# Reading a minibinder's interface with a DUF4154 domain-containing protein

The surface this binder covers on its target, a DUF4154 domain-containing protein from unclassified Acidobacteriota, combines helices bearing aromatic and aliphatic side chains with neighbouring strands and loops. The binder is a three-helix miniprotein of 77 residues.

Target: MVLAILLGPLPLPAQKSTAPEYLAKANYLANFPGFVEWPPDALPSGQASFLVCVFGDFSFGTSLAESTRGATVDSRRLEIRWVHKAQELTACQIVFVSRSERKRYNLALDAVRSRMVLTVGETPEFLDAGGILSFSEQKGTMQFDVNLQAAKKARLKISSRLLALARRVVNQTEAAKS

Starting binder: MDDRPAIRLVRSMLELEKAKARFAAEQGATKEELREMRERLREKFSRMKRRAETESLRRAIERAAREFEEEIAKYLQ

Predicted structure:
């Protein structure tokens, strides 16, 4: 009867996700591709899209699609994909891992460890697990932290212009080793 | 070398923070809550300005900070 309608647009939770924090996160995600250099071999041959994937609860509603509408990265259309299985993350260039996945950070990060993927979370534990970037919010002020060593391990170069906008850049563990 | 993407991001941050301040005022935020918001944004812009490596990005951050101050002042009288 209405099954075809239900299969087309899997319901994005549009009405709940316009909370100011997720609007801010959507705007950041839409802008991150301009600050990160993926190596030339990072995208699979034949992949026409630059994929921004959301793993776990999709709290953005329409804001992520709206913030990325018409965007391209190196002539590839930027496409948003809601992903439910870690195995599907291998095609993504950016993966946002929702806080709903706190028990599965290692699963998500292991799935993309060799894939030159910008991993973005929203909890401090995400960086501790080996993620590259994590949003933080204190009393309505959105900020983000970057683990620059994790970015290097993923072979991603993050522009100093983005790092200047971060709350905290973790890069000191190597120096403390001596 | 090209600061335009970073300047666009700073402008986007500014517009979001202005909208958040306006919404908070419309929802009845107290003047003390608005002053706390102002202080947090001052700290955020100051940190970004200190880390900016180019004069053009520093100026864009300074401009954004000033514009936010002007916006929130409307709600503080």
């Amino acid at each position: 009867m209405v099954l075809a309608i239900l299969l087309g647009p899997l319901p994005l939770p549009a009405q709940k996700s316009t909370a100011p924090e997720y609007l801010a996160k959507a705007n950041y995600l839409a802008n991150f591709p301009g600050f990160v250099e993926w190596p030339p071999d990072a995208l699979p041959s034949g992949q026409a899209s630059f994929l921004v994937c959301v793993f776990g609860d999709f709290s953005f509603g329409t804001s992520l699609a709206e913030s990325t509408r018409g965007a391209t990265v190196d002539s590839r259309r930027l496409e948003i994909r809601w992903v439910h299985k870690a195995q599907e993350l291998t095609a993504c260039q950016i993966v946002f891992v929702s806080r709903s996945e706190r028990k599965r950070y290692n699963l998500a990060l292991d799935a993309v460890r060799s894939r030159m993927v910008l991993t973005v979370g929203e909890t401090p534990e995400f960086l501790d697990a080996g993620g590259i970037l994590s949003f933080s919010e204190q009393k309505g002020t959105m900020q983000f932290d970057v683990n620059l060593q994790a970015a290097k391990k993923a072979r991603l170069k993050i522009s100093s212009r983005l790092l200047a906008l971060a709350r905290r850049v973790v890069n000191q563990t190597e120096a403390a080793k001596s | 070398m090209d600061d335009r993407p970073a300047i666009r991001l700073v402008r986007s941050m500014l517009e979001l923070e202005k909208a958040k301040a306006r919404f908070a005022a419309e929802q009845g935020a107290t003047k003390e809550e608005l002053r706390e918001m102002r202080e947090r944004l001052r700290e955020k812009f100051s940190r970004m300005k200190r880390r900016a490596e180019t004069e053009s990005l520093r100026r864009a951050i300074e401009r954004a900070a000033r514009e936010f101050e002007e916006e929130i002042a409307k709600y503080l009288q």

All structures and outcomes here are computed, not measured by experiment. Each step makes one or more swaps in the binder and is compared with the running best.

## Step 1: Leu16→Tyr

Q: Leu16, on the binder's first helix, rests against target Leu23, Ala24 and Asn27. Is Leu16→Tyr worth pursuing?

A: Yes, it is predicted to bind better and becomes the running best. The tyrosine meets target Pro20, Glu21, Ala24 and Met142 and hydrogen-bonds to Glu137, which also gains a salt bridge with binder Lys20. The larger ring probably helps by spanning the gap between the target's helix and strand.

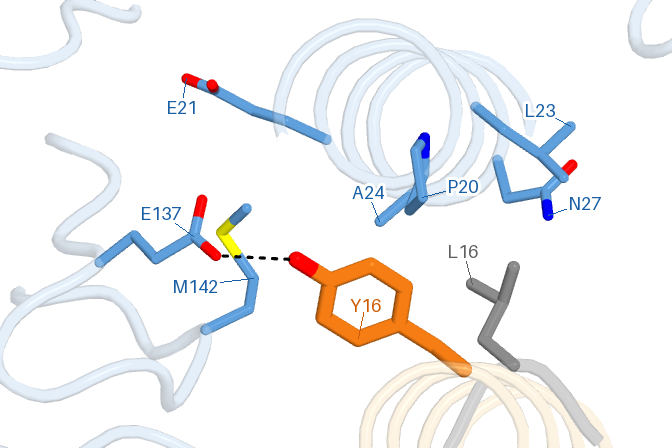
Leu16→Tyr, with the old side chain gray, the new one orange, and target residues including Pro20, Ala24, Glu137 and Met142 blue. Each close-up shows one of several predicted models, with close polar atoms joined by dashes; the text counts only contacts that most of the models share.

## Step 2: Met48→Ile

Q: Met48, on the second helix, lies against target Leu165. If we introduce Met48→Ile, is binding predicted to drop?

A: Yes, sharply, so methionine stays. Isoleucine still touches Leu165, but binder Lys20 loses its salt bridge. A stiffer, branched side chain may fit poorly, though the contacts hardly explain so large a loss.

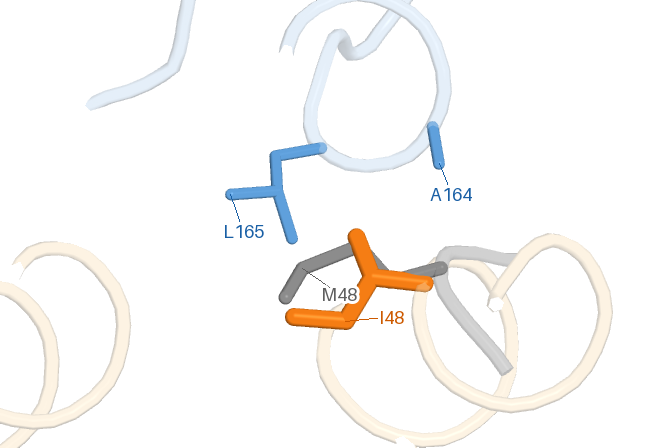
Met48→Ile beside target Ala164 and Leu165.

## Step 3: Ser12→Asp and Glu17→Arg

Q: On the first helix, Ser12 grazes target Asn27, and Glu17 hydrogen-bonds to the backbone of target Met142. Would Ser12→Asp with Glu17→Arg bind better or worse than the running best?

A: Far worse, by prediction, and both are dropped. No reliable bound arrangement emerges, so we cannot tell which change of charge matters.

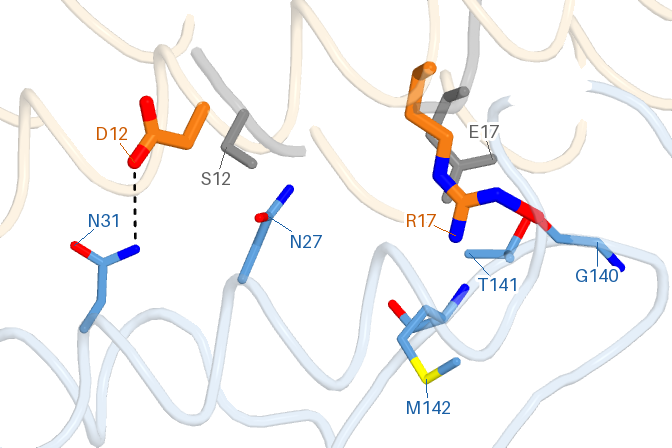
Ser12→Asp and Glu17→Arg with target Asn27, Asn31, Thr141 and Met142.

## Step 4: Asp3→Ser, Phe23→Leu and Arg47→His

Q: On the first helix, Asp3 forms a salt bridge with target Arg161, while Phe23 has no stable partner. Arg47, on the second, hydrogen-bonds to target Gln143 and leans on Arg167. True or false: Asp3→Ser, Phe23→Leu and Arg47→His together cost some binding.

A: True, predicted binding falls, and the set is discarded. Ser3 only brushes target Arg161, Leu23 skims Pro20, and His47 bonds to the target backbone at Ala166 and Arg167. The lost salt bridge is one possible cause.

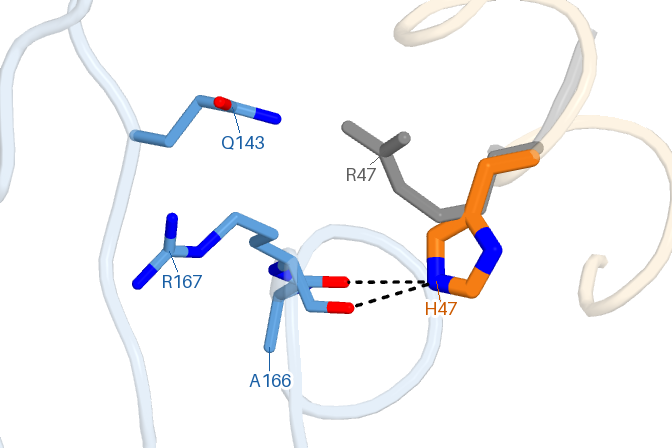
Arg47→His with target Gln143, Ala166 and Arg167.

## Step 5: Leu9→Phe, Met13→Gln and Ile61→Tyr

Q: First-helix Leu9 and Met13 both contact target Tyr28 and Leu165, with Leu9 also reaching Asn31 and Phe35. Third-helix Ile61 just reaches Leu165. If our budget covers only improvements, does Leu9→Phe with Met13→Gln and Ile61→Tyr qualify?

A: It doesn't: computed binding plunges, with no dependable placement on the target. Crowding this greasy patch or adding polarity to it could be responsible.

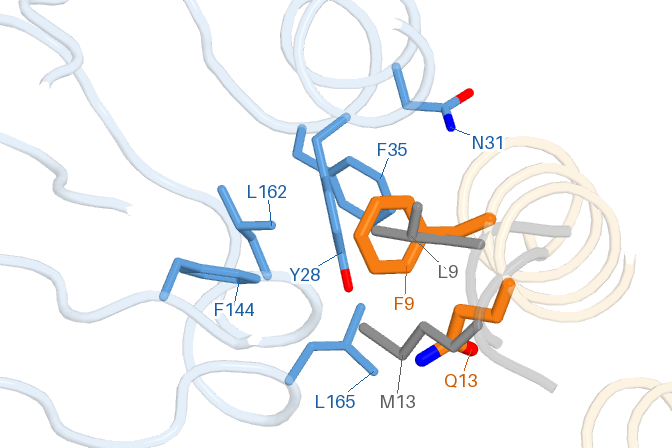
Leu9→Phe and Met13→Gln among target Tyr28, Phe35 and Leu165.

## Step 6: Asp3→Ser

Q: Return to binder Asp3 and its salt bridge with target Arg161. How would Asp3→Ser alone change the interaction?

A: It is predicted to weaken it greatly, so aspartate remains. Serine scarcely reaches Arg161, and binder Lys20 loses its bond to the backbone of target Gly140. The charge pair appears important, and the other swaps in step 4 may have cushioned its loss.

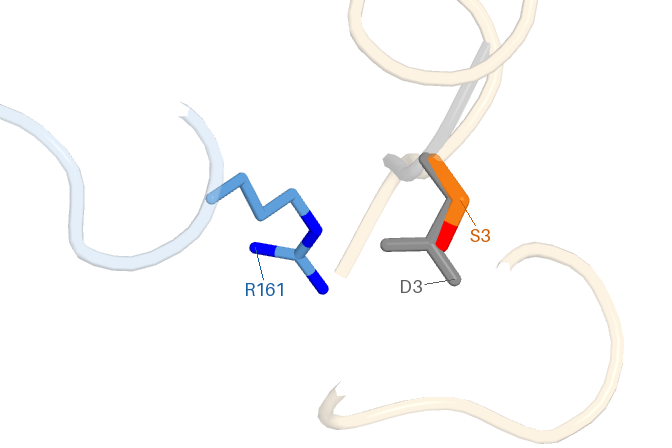
Asp3→Ser beside target Arg161.

## Step 7: Arg47→Lys and Glu53→Asp

Q: Binder Arg47 engages target Gln143 and Arg167, while Glu53, in the following loop, hydrogen-bonds to target Ser160. Is Arg47→Lys with Glu53→Asp worth pursuing?

A: No, the pair is expected to bind worse. Asp53 keeps its bond, but Lys47 loses Gln143 and hardly meets Arg167. Charge alone seems insufficient, perhaps because lysine lacks arginine's broad hydrogen-bonding tip, though neither swap is tested separately.

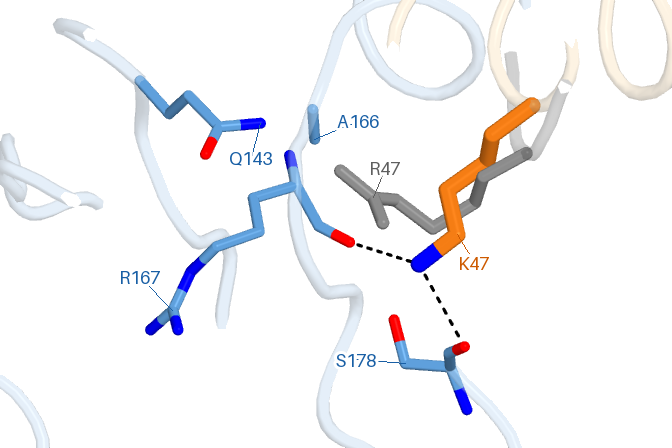
Arg47→Lys with target Gln143, Ala166 and Arg167.

## Step 8: Arg51→Leu and Glu53→Met

Q: Second-helix Arg51 touches target Ala164 and bonds to the backbone of Ala166 and Arg167, while binder Glu53 bonds to target Ser160. Suppose we make Arg51→Leu and Glu53→Met. Does predicted binding drop?

A: Yes, steeply, and the pair is rejected. No convincing complex forms in the model, plausibly because neither greasy side chain can replace those hydrogen bonds.

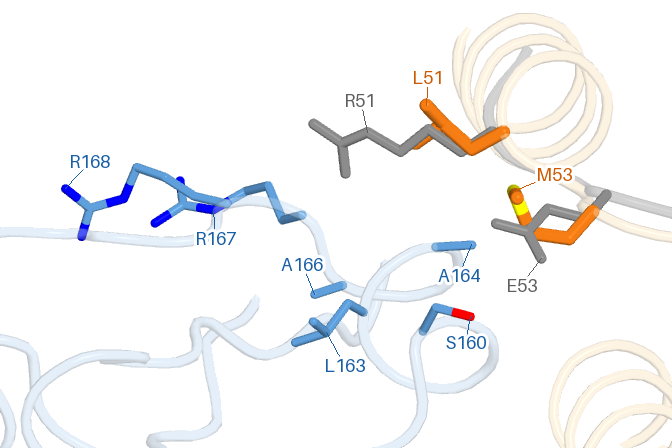
Arg51→Leu and Glu53→Met near target Ser160, Ala164, Ala166 and Arg167.

## Step 9: Leu9→Met and Lys44→Met

Q: Binder Leu9 sits among target Tyr28, Asn31, Phe35 and Leu165. Second-helix Lys44 touches target Gln143 and bonds to the Met142 backbone. Would Leu9→Met with Lys44→Met bind better or worse than the running best?

A: Better, in the model, and both carry forward. Met9 keeps leucine's partners and adds target Phe32 and Leu162, while Met44 retains only the Gln143 contact. A flexible chain at position 9 probably reaches further into the hydrophobic patch, but either swap could supply the gain.

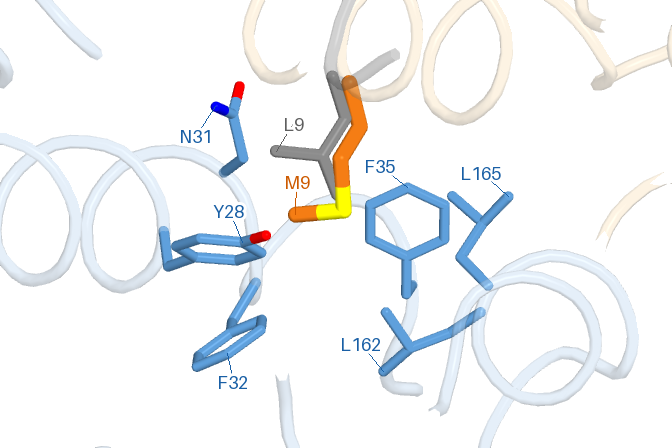
Leu9→Met among target Tyr28, Phe32, Phe35, Leu162 and Leu165.

## Step 10: Pro5→Tyr, Leu41→Thr and Met44→Thr

Q: First-helix Pro5 rests on target Phe35. On the second helix, Leu41 grazes target Thr141 and Met44 meets Gln143. True or false: Pro5→Tyr, Leu41→Thr and Met44→Thr would cost binding.

A: True, much predicted binding is lost, and none is kept. Tyr5 covers target Gly34 and Phe35, both threonines make only glancing contact, and binder Met9 loses target Asn31. Shorter side chains may loosen the second helix's fit, or the bulky ring may shift the first.

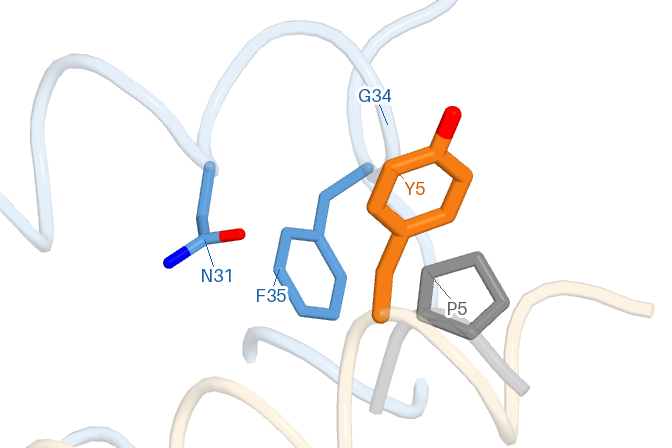
Pro5→Tyr with target Asn31, Gly34 and Phe35.

## Step 11: Met13→Tyr

Q: Binder Met13 now lies against target Tyr28. If we can afford only gains in binding, does Met13→Tyr qualify?

A: No, modelled binding falls a long way. Yet tyrosine keeps Tyr28 and adds both packing and a backbone hydrogen bond at target Met142. These contacts do not explain the loss, although the ring may be too bulky here.

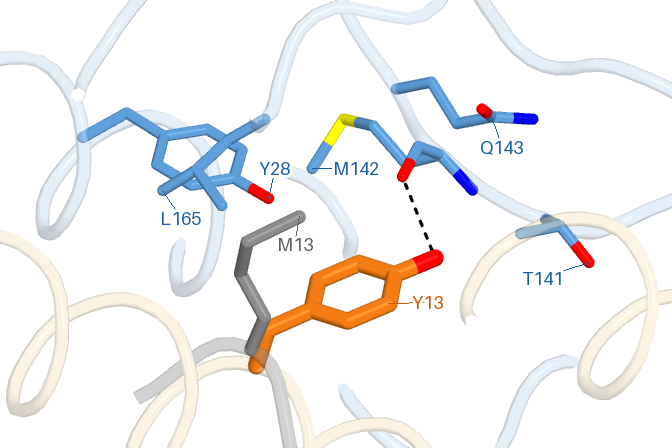
Met13→Tyr with target Tyr28, Met142 and Leu165.

## Step 12: Val10→Arg, Met48→Leu and Arg51→Ser

Q: First-helix Val10 and second-helix Met48 both touch target Leu165, and binder Arg51 holds the adjoining target backbone. How would Val10→Arg, Met48→Leu and Arg51→Ser change the interaction?

A: They are predicted to weaken it severely, leaving no trustworthy pose, and the running best stands. Putting a charge beside Leu165 is a plausible cause, but the three effects cannot be separated.

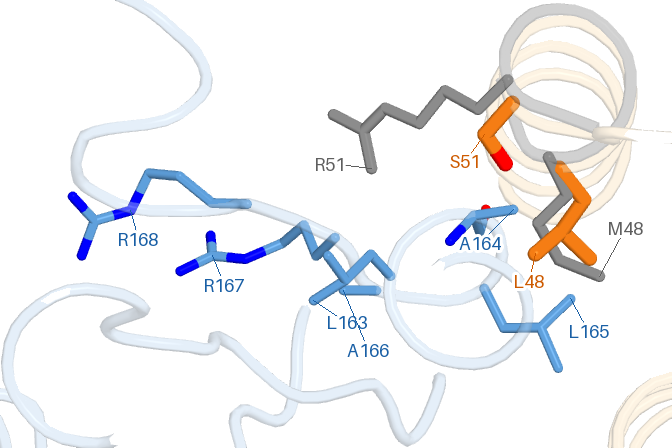
Arg51→Ser and Met48→Leu, overlaid on the earlier design's pose, with target Leu163 through Arg168.

## Step 13: Arg51→Gln

Q: Binder Arg51 still touches target Ala164 and bonds to the backbone of Ala166 and Arg167. Is Arg51→Gln worth pursuing?

A: Not for binding, which is predicted to stay about level, so it is not adopted. Glutamine touches target Ala164 and bonds to its backbone and that of Ala166. A neutral amide can apparently stand in for the positive charge.

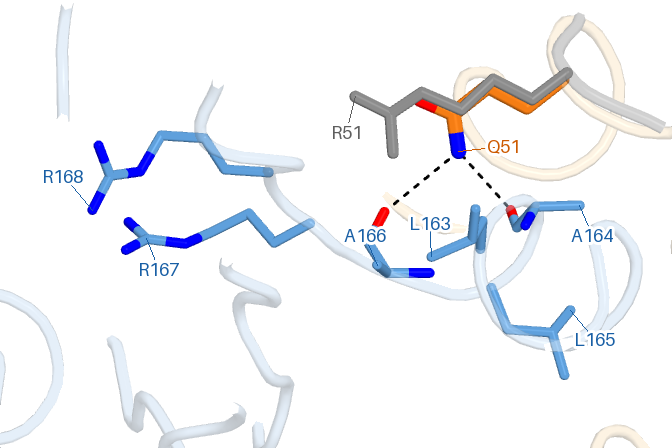
Arg51→Gln alongside target Leu163 through Arg168.

## Step 14: Glu17→Gln

Q: In the running best, Glu17 rests against target Thr141. Assuming we introduce Glu17→Gln, is binding predicted to drop?

A: No, it stays about the same, and glutamate remains. Glutamine keeps Thr141 and bonds to the target backbone at Gly140 and Met142, while binder Lys20 loses its Gly140 bond. Gains and losses may cancel.

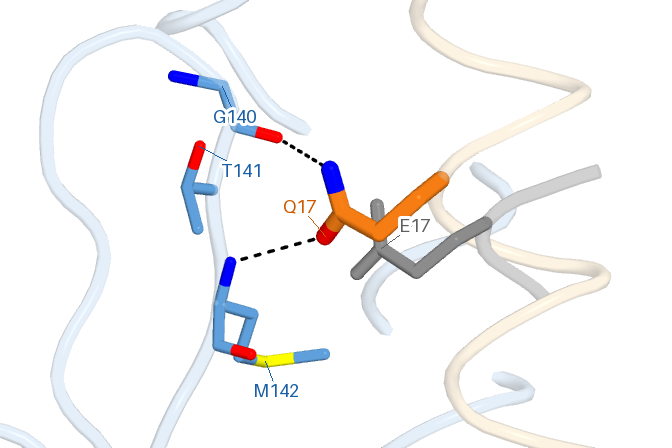
Glu17→Gln with target Gly140, Thr141 and Met142.

## Step 15: Lys20→Gln, Phe23→Leu and Arg51→Asn

Q: First-helix Lys20 bonds to the backbone of target Gly140, binder Phe23 skims target Thr18, and binder Arg51 engages target Ala164, Ala166 and Arg167. Would a variant with Lys20→Gln, Phe23→Leu and Arg51→Asn bind better or worse?

A: Better, by prediction, and it becomes the running best. Gln20 only brushes target Pro20 and Gly140, Leu23 has no lasting contact, and Asn51 keeps just Ala164. Binder Arg40 gains a hydrogen bond to target Thr141, but these mostly sparser contacts do not readily explain the improvement.

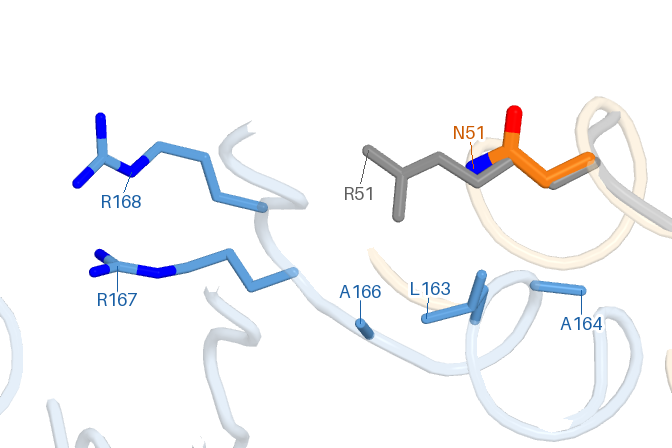
Arg51→Asn near target Ala164, Ala166 and Arg167.

## Step 16: Ala60→Gly

Q: Ala60, on the third helix, makes no consistent contact with the target. True or false: Ala60→Gly would cost binding.

A: False, predicted binding is roughly retained, though the swap is not adopted. Binder Met1 loses a backbone bond to target Arg161, but glycine, like alanine, stays off the interface, which probably explains why little changes.

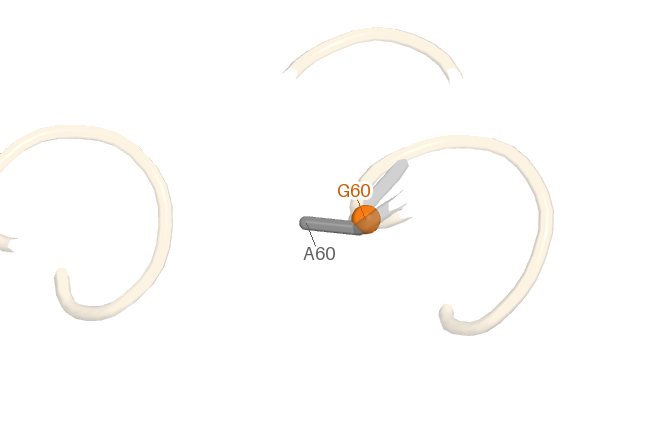
Ala60→Gly, with no target residue near enough to draw.

## What this target wants

The best design overall comes from step 15 and is predicted to bind far better than the start. It carries Leu9→Met, Leu16→Tyr, Lys20→Gln, Phe23→Leu, Lys44→Met and Arg51→Asn.

Final binder: MDDRPAIRMVRSMLEYEKAQARLAAEQGATKEELREMRERLREMFSRMKRNAETESLRRAIERAAREFEEEIAKYLQ

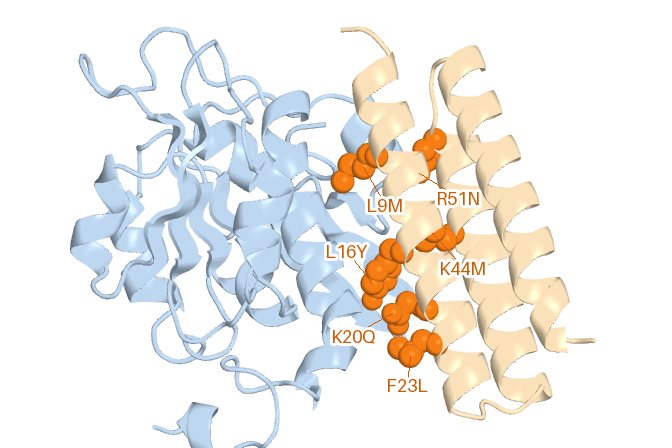
The final complex, with the target pale blue, the binder pale orange and side chains that differ from the start as orange spheres.

The predictions favor a flexible hydrophobic centre: binder Met9, Met13 and Met48, supported by Pro5, Ala6 and Val10, covering target Tyr28, Phe32, Phe35, Leu162 and Leu165. They also favor tyrosine at binder position 16, between target Pro20 and Met142, the only gain traced to a single swap.

Around that centre, they favor keeping binder Asp3 against target Arg161. The best design also retains hydrogen bonds from binder Arg40, Arg47 and Glu53 to target Thr141, Gln143 and Ser160, respectively. Neutral amides are tolerated at binder positions 17 and 51.

The predictions argue most clearly against serine at position 3, tyrosine at 13 and isoleucine at 48. Less certainly, since the swaps come in groups, they discourage polar or charged residues in the centre and greasy replacements at both 51 and 53.